Replacements in an antibody Fv against a bacterial peroxiredoxin

Target, peroxiredoxin (alkyl hydroperoxide reductase subunit C): MQIAKQYGMIQQATSNTSTVRAVFIIDPRGIVRAINYYPLEVGRSTEEILRLVKALQTADRFEVGTPANWQPGEPVVVPPPSTYQQLIRRVENPPSNWNCIDWYLCFKDL

Starting Fv, heavy (HC) and light (LC) variable domains: VH: DVKLQESGGGLVQPGGSLKLSCAASGFTFSSYGMSWVRQTPEKRLEWVAYINKKGSRTYYPDTVKGRFTISRDNAKNTLYLQMNSLKEDTAMYYCARQGLDEETLTYTMVWGAGTTVTVSS VL: DIQMTQSPSSLSASLGGKVTITCKASQDIEKELAWYQHKPGKGPRLLIHYRNDLQPGIPSRFSGSGSGRDYSFSISNLEPEDIATYYCLQDYDGYTFGGGTKLEIK

Co-folded model of the target and the binder:
Amino acid sequence: MQIAKQYGMIQQATSNTSTVRAVFIIDPRGIVRAINYYPLEVGRSTEEILRLVKALQTADRFEVGTPANWQPGEPVVVPPPSTYQQLIRRVENPPSNWNCIDWYLCFKDL
Amino acid sequence: DVKLQESGGGLVQPGGSLKLSCAASGFTFSSYGMSWVRQTPEKRLEWVAYINKKGSRTYYPDTVKGRFTISRDNAKNTLYLQMNSLKEDTAMYYCARQGLDEETLTYTMVWGAGTTVTVSS
Amino acid sequence: DIQMTQSPSSLSASLGGKVTITCKASQDIEKELAWYQHKPGKGPRLLIHYRNDLQPGIPSRFSGSGSGRDYSFSISNLEPEDIATYYCLQDYDGYTFGGGTKLEIK
Repeated sequence: MQIAKQYGMIQQATSNTSTVRAVFIIDPRGIVRAINYYPLEVGRSTEEILRLVKALQTADRFEVGTPANWQPGEPVVVPPPSTYQQLIRRVENPPSNWNCIDWYLCFKDL
Repeated sequence: DVKLQESGGGLVQPGGSLKLSCAASGFTFSSYGMSWVRQTPEKRLEWVAYINKKGSRTYYPDTVKGRFTISRDNAKNTLYLQMNSLKEDTAMYYCARQGLDEETLTYTMVWGAGTTVTVSS
Repeated sequence: DIQMTQSPSSLSASLGGKVTITCKASQDIEKELAWYQHKPGKGPRLLIHYRNDLQPGIPSRFSGSGSGRDYSFSISNLEPEDIATYYCLQDYDGYTFGGGTKLEIK
């Protein structure tokens, strides 16, 4: 059984075998972004699939990470510094509206 | 239909206090961060306060920090701005909803019509 | 606080033309820059978020670009409805608007 749903950048497809079911999350460029495997005895959680799609779309659109159990509207993770100047800024004078545990782990609201 | 209605503006003397309110309807108020933004008589826009959806985090620029307090009552769908020690704060004050729409993931910013605060002796 | 220098402060252009407005931040703001349209009697309208993310319902003739400290906003194929004041906003560290650009169509 195959179900295809189109989202702005992510398509969902399902396949069944005698051993497992898989949900593939595929972006608009055809790149597989996530695969969820389920044993045949366990039904898929559509809520978790949707949550994962929303997290991937948010991460791609705003160049951020999402923390564990993230729901839309909650804080996101700022990527670690990519240049020496960004590192120095984050260590010495981080943005005042960020919540940083350390220079490498900062959260912000979108 | 999203609606934001500010109130509580008026004329106040320097050093005085004023509390603004913003009534929200047409959306799930507790799902969004909220802000106050003002436009000065010189037509400059200034962000003056932010509060997250839970009310647990706030942000203020240095120009108002310590004088202004943003708060929200999610049960009443109302945003507040307490303004103390007023000085060069004459402006039109807008209430704004901001952030990702939970369903569409579109970043949006929706503004009210504004309420005028005039600080004059 | 991050300062935003927006230029020009006003400009005049012909229907069907193209205009470009720039904003320079006092430091690297890592693409965290938005563009707003403001017409008298209305609240500001978000056009572009995160440097170049066009909002739903905004025509593709609006665009944004830039990186680091230097950002640009363009309107092509100018229409009468584009008469407004335009503002940039940095939201990297707090929130700072540029001084605005008043666009007139001659």

The site takes in the helical stretch from Lys54 to Phe62, neighbouring Glu63, Pro72 and Gly73, a region from Gln86 to Asn99, and the tail from Lys108 to Leu110. Antibody residues are marked HC or LC; unmarked residues are the target's. Numbering is sequential along each chain, not by an antibody scheme. All structures and binding outcomes here are computed, and none is measured. The baseline is the best design so far.

1. HC p.Leu100Ala/p.Leu105Thr with LC p.Tyr92Arg. HC Leu100 rests on Phe62 and Leu110. HC Leu105 lies against Lys54, Gln57 and Pro72, its backbone bonded to Arg61, and LC Tyr92 covers Pro95 and Trp98. The combination probably impairs predicted binding severely, and the baseline stands. No reliable bound arrangement emerges. Shrinking or charging three largely nonpolar contacts may remove too much packing.

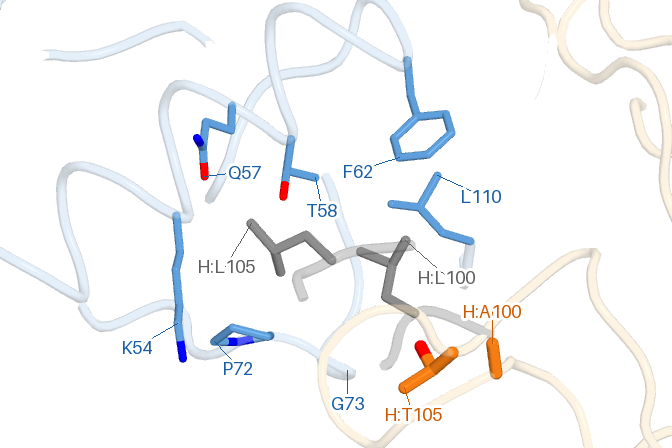
HC p.Leu105Thr/p.Leu100Ala laid onto the earlier design's pose near Lys54, Phe62 and Leu110, with old side chains gray, new ones orange and target residues blue. Each close-up shows one of several predicted models, with close polar atoms joined by dashes; a bond that most other predictions lack is treated as absent in the text.

2. HC p.Leu100Tyr. The starting CDR-H3 leucine touches Phe62 and Leu110. As I read the prediction, this is a gain for binding, and it becomes the baseline. HC Tyr100 keeps both partners and also packs against and hydrogen-bonds to Thr58. A longer ring with a polar tip seems to suit this spot, outweighing lost bonds to Asp109 and Asn97 elsewhere.

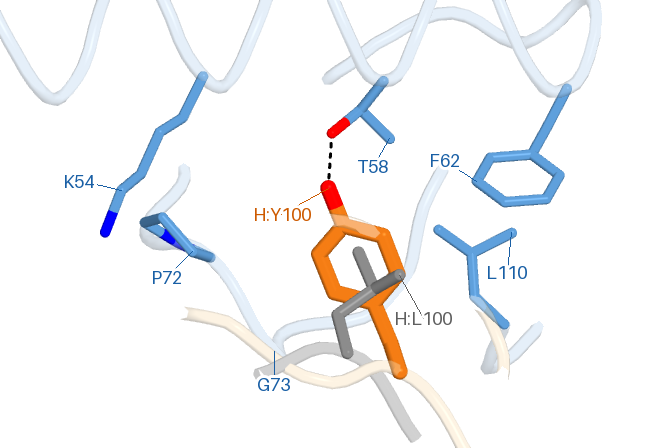
HC p.Leu100Tyr with Thr58, Phe62 and Leu110.

3. HC p.Gly33Gln with LC p.Asp53Asn. HC Gly33 has no lasting contact, while LC Asp53 forms a salt bridge with Arg61. Here is the computed verdict: this mutant binds better, and both replacements carry forward. HC Gln33 hydrogen-bonds to the Leu110 backbone, as does the backbone of HC Tyr100. LC Asn53 trades the salt bridge for a bond to the Arg61 backbone. Amides suit such main-chain partners, though neither replacement can be credited alone.

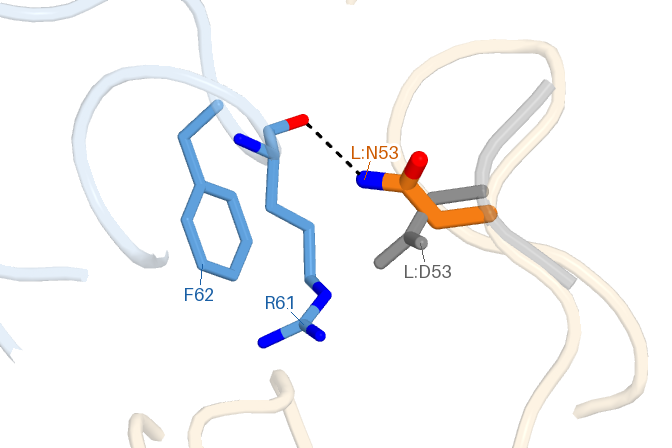
LC p.Asp53Asn with Arg61 and Phe62.

4. HC p.Lys53Leu. In the baseline, this CDR-H2 lysine hydrogen-bonds to the Gly73 backbone. Per the model, the replacement probably lowers affinity, and it is dropped. HC Leu53 finds no stable partner, and HC Tyr100 loses its backbone bond to Leu110. The likely cause is that leucine has no side-chain donor to offer a carbonyl.

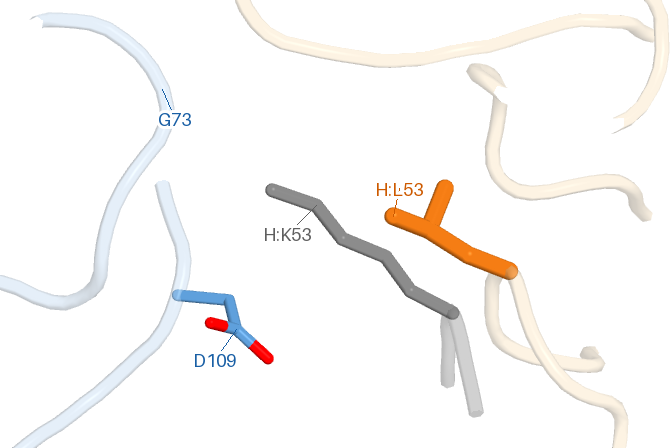
HC p.Lys53Leu with Gly73 and Asp109.

5. HC p.Glu102Pro/p.Thr106Ile. HC Glu102 sits against Pro72, and HC Thr106 against Arg61. Built from the baseline, this mutant is predicted to be the weaker binder and is set aside. HC Pro102 keeps Pro72 and adds a backbone bond to Lys54, but HC Ile106 only grazes Arg61, and HC Tyr100 slips off Pro72 and Gly73. Either replacement could be unsettling CDR-H3.

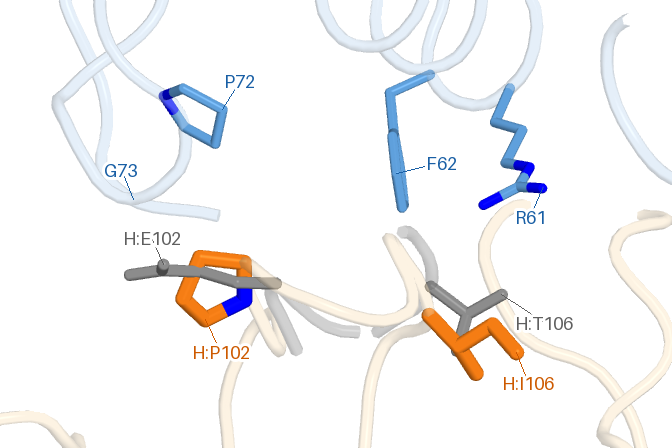
HC p.Glu102Pro/p.Thr106Ile with Arg61, Phe62, Pro72 and Gly73.

6. HC p.Tyr32Trp/p.Thr104Leu. HC Tyr32 holds no regular contact, and HC Thr104 just brushes Arg61. In our computational screen, the pair is predicted to leave binding about unchanged, so the baseline stays. Neither new side chain settles on the target, which may be why added bulk achieves little. Arg61 gains bonds to HC Thr106 and LC Leu54 but loses the one to HC Leu105.

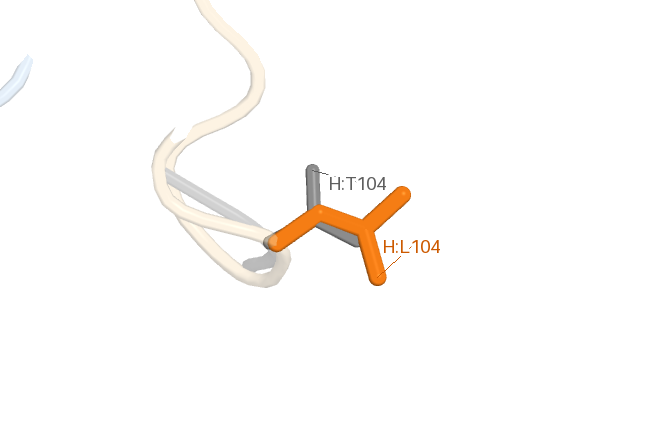
HC p.Thr104Leu, with no target residue near enough to draw.

7. HC p.Gln33Tyr. This CDR-H1 glutamine bonds to the Leu110 backbone. The replacement probably impairs binding, by the prediction, and glutamine stays. HC Tyr33 packs against and hydrogen-bonds to Asp109 instead, while HC Tyr100 loses its packing on Thr58 and Pro72. The bulkier ring may buy its new contact by shifting CDR-H3.

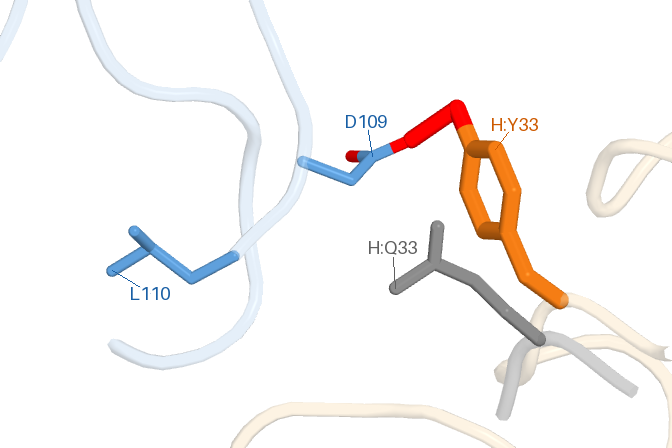
HC p.Gln33Tyr with Asp109 and Leu110.

8. HC p.Arg57Pro/p.Tyr107Phe. HC Arg57 hydrogen-bonds to Asn99 and the backbones of Ser96 and Trp98. HC Tyr107 leans on Phe62 and Leu110. To my eye, the modelled result is close to a non-event for binding, and neither replacement is kept. HC Pro57 touches only Asn97, HC Phe107 retains Phe62, and HC Asn52 picks up a bond to Asp109. The arginine's bonds may be worth less than they appear, or their loss is offset.

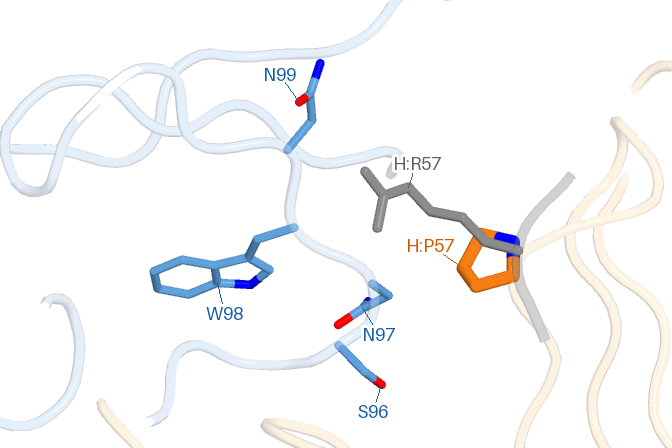
HC p.Arg57Pro with Ser96, Asn97, Trp98 and Asn99.

9. HC p.Asn52Thr with LC p.Lys31Pro. HC Asn52 skims Asp109, and LC Lys31 forms a salt bridge with Glu63. The call on this mutant is that it binds far worse in the model, so it is discarded. Neither new residue engages the target. LC Arg51 takes over Glu63, yet HC Tyr100 loses Gly73 and its backbone bond to Leu110. Proline removes a charge and may distort CDR-L1, but its share is not isolated.

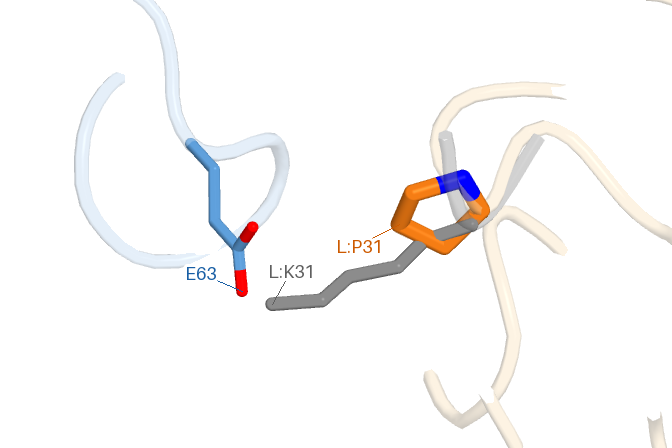
LC p.Lys31Pro with Glu63.

10. HC p.Glu102Pro/p.Thr106Ile with LC p.Tyr92Leu. The baseline residues touch Pro72, Arg61 and the Pro95–Trp98 patch, respectively. According to the model, the set probably lowers affinity, and the baseline holds. LC Leu92 keeps its patch and adds Arg89, and HC Pro102 bonds to Lys54. However, HC Ile106 loses Arg61, and HC Tyr100 again leaves Pro72 and Gly73. The resemblance to mutant 5 points toward the shared HC pair.

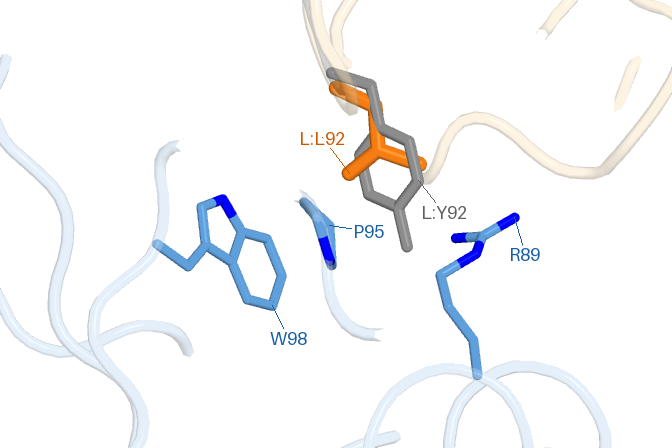
LC p.Tyr92Leu with Arg89, Pro95 and Trp98.

11. HC p.Gln33Gly/p.Tyr100Leu with LC p.Tyr92Phe. HC Gln33 bonds to Leu110, HC Tyr100 spans Thr58, Phe62, Pro72, Gly73 and Leu110, and LC Tyr92 covers Pro95 and Trp98. Against its parent baseline, this mutant is computed to be much the weaker binder and goes no further. HC Gly33 contacts nothing, and HC Leu100 reaches only Phe62 and Leu110. LC Phe92 preserves its packing, so the two HC reversions are the likelier cause.

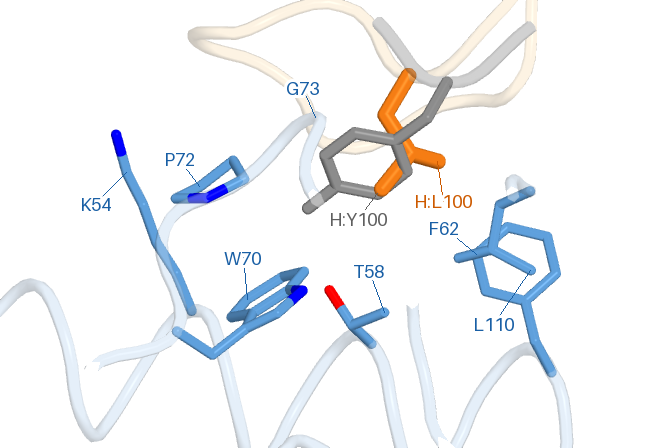
HC p.Tyr100Leu with Thr58, Phe62, Pro72, Gly73 and Leu110.

12. HC p.Tyr59Ser/p.Leu105Ile with LC p.Tyr92Trp. HC Tyr59 hardly meets Ser96, HC Leu105 packs against Lys54 and Gln57, and LC Tyr92 lies on Pro95 and Trp98. Our screen predicts greatly weakened binding, and the baseline is retained. The new residues keep these contacts, and HC Ile105 adds Thr58. Nearby, LC Gln27 and LC Asp93 lose Arg89, while LC Asp28 moves to it from Gln86. The contacts do not explain so large a drop.

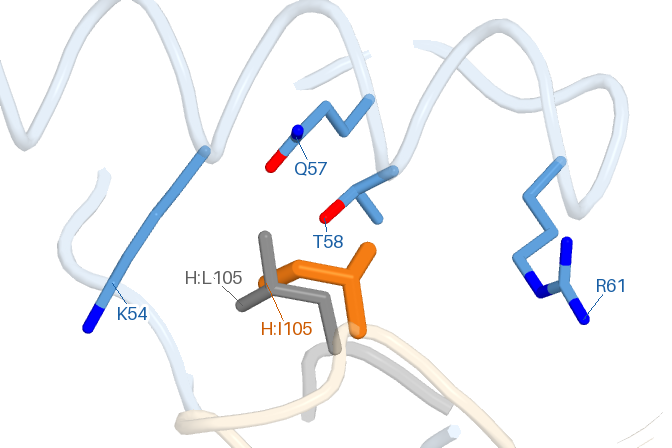
HC p.Leu105Ile with Lys54, Gln57, Thr58 and Arg61.

13. HC p.Glu102Pro/p.Thr104Leu/p.Leu105Ile. HC Glu102 touches Pro72, HC Thr104 brushes Arg61, and HC Leu105 lies along Lys54 and Gln57. The trio probably improves predicted binding, and all three enter the baseline. HC Ile105 extends its packing to Ile3 and Thr58, HC Leu104 grazes Ile3, and HC Pro102 bonds through its backbone to Lys54. HC Glu103 gains a salt bridge to Lys54, and HC Thr106 and LC Leu54 bond to Arg61. A stiffer loop may fit the helix better, though no single replacement earns the credit. In hindsight, suspicion falls on HC Ile106 in mutants 5 and 10, and on HC Ser59 or LC Trp92 in mutant 12.

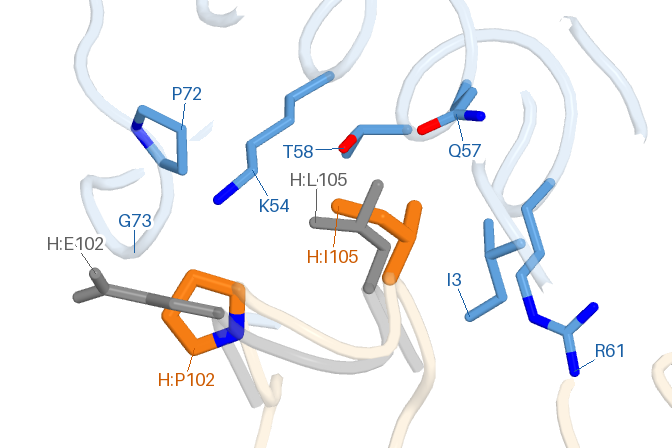
HC p.Leu105Ile/p.Glu102Pro with Ile3, Lys54, Gln57, Thr58, Arg61 and Pro72.

14. HC p.Gly99Ser/p.Ile105Arg with LC p.Asn53Leu. HC Gly99 makes glancing contact with Leu110, HC Ile105 nestles among Ile3, Lys54, Gln57 and Thr58, and LC Asn53 bonds to the Arg61 backbone. The way I see the prediction, this is a heavy loss for binding, and nothing carries forward. HC Ser99 still only skims Leu110, and LC Leu53 packs on Arg61 and Phe62 without the bond. HC Arg105 moves to Tyr7, while HC Tyr100 loses Thr58 and Pro72. A positive charge plausibly sits poorly near Lys54 and Arg61, although the other replacements may contribute.

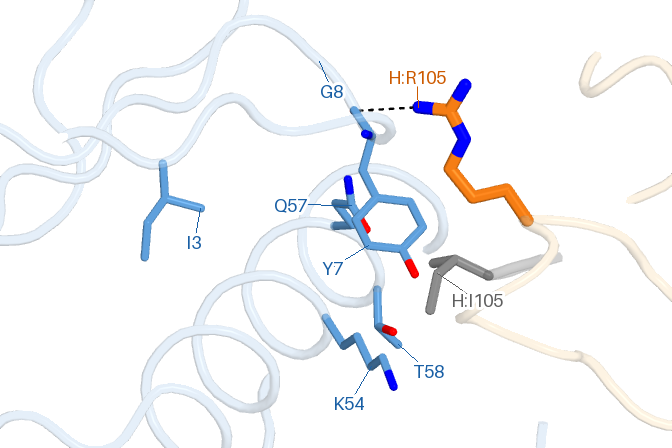
HC p.Ile105Arg with Ile3, Tyr7, Lys54, Gln57 and Thr58.

15. HC p.Tyr100Ser with LC p.Asp93Phe. HC Tyr100 bridges Thr58, Phe62, Pro72, Gly73 and Leu110. LC Asp93 pairs with Arg89, touches Pro95 and hydrogen-bonds to Ser96. Here is the modelled outcome: this mutant binds far worse, and the baseline remains. HC Ser100 keeps only Leu110, and LC Phe93 lies against Pro95 and Ser96 without polar bonds. Lost aromatic packing and a lost polar anchor could each contribute.

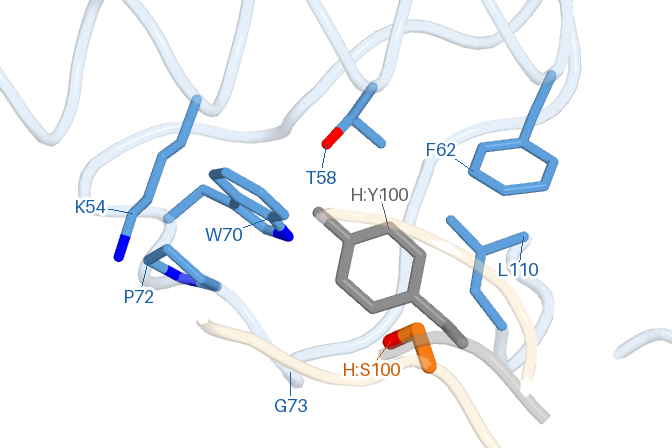
HC p.Tyr100Ser with Thr58, Phe62, Pro72, Gly73 and Leu110.

The best design is mutant 13, predicted to bind far better than the start, with a confidently modelled interface. It carries HC p.Gly33Gln/p.Leu100Tyr/p.Glu102Pro/p.Thr104Leu/p.Leu105Ile and LC p.Asp53Asn.

Final sequence: VH: DVKLQESGGGLVQPGGSLKLSCAASGFTFSSYQMSWVRQTPEKRLEWVAYINKKGSRTYYPDTVKGRFTISRDNAKNTLYLQMNSLKEDTAMYYCARQGYDPELITYTMVWGAGTTVTVSS VL: DIQMTQSPSSLSASLGGKVTITCKASQDIEKELAWYQHKPGKGPRLLIHYRNNLQPGIPSRFSGSGSGRDYSFSISNLEPEDIATYYCLQDYDGYTFGGGTKLEIK

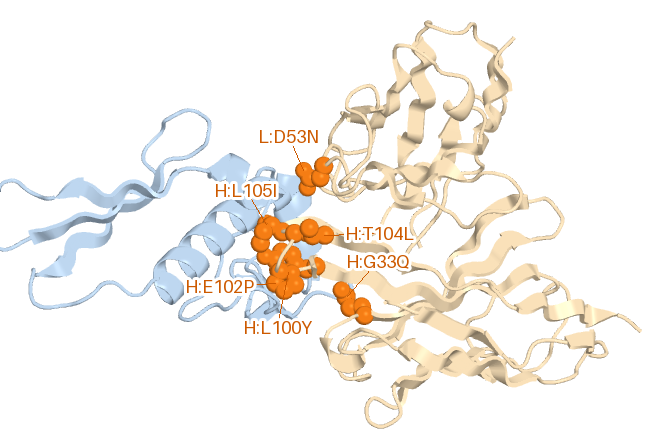
The whole final complex, with the target pale blue, the Fv pale orange and side chains that differ from the start as orange spheres.

The predictions favor a CDR-H3 fitted closely to the Lys54–Phe62 helix. HC 100 wants tyrosine, packing between Phe62, Pro72 and Leu110 and bonding to Thr58. HC 105 appears to want a branched hydrocarbon, with proline at HC 102, threonine at HC 106 and an aromatic at HC 107, though these were tested only in combinations.

Around that core, the predictions favor polar side chains that reach the target's backbone: HC Gln33 to Leu110, HC Lys53 to Gly73 and, less certainly, LC Asn53 to Arg61. The best design also keeps LC Tyr92 on Pro95 and Trp98, and pairs LC Lys31 with Glu63, LC Glu32 with Lys108 and LC Asp93 with Arg89.

The clearest things to avoid are tyrosine at HC 33 and leucine at HC 53. Small residues at HC 100, polar or charged ones at HC 105, isoleucine at HC 106 and proline at LC 31 appear only in combinations predicted to bind worse. A new contact seldom seems to pay if HC Tyr100 is displaced to make it.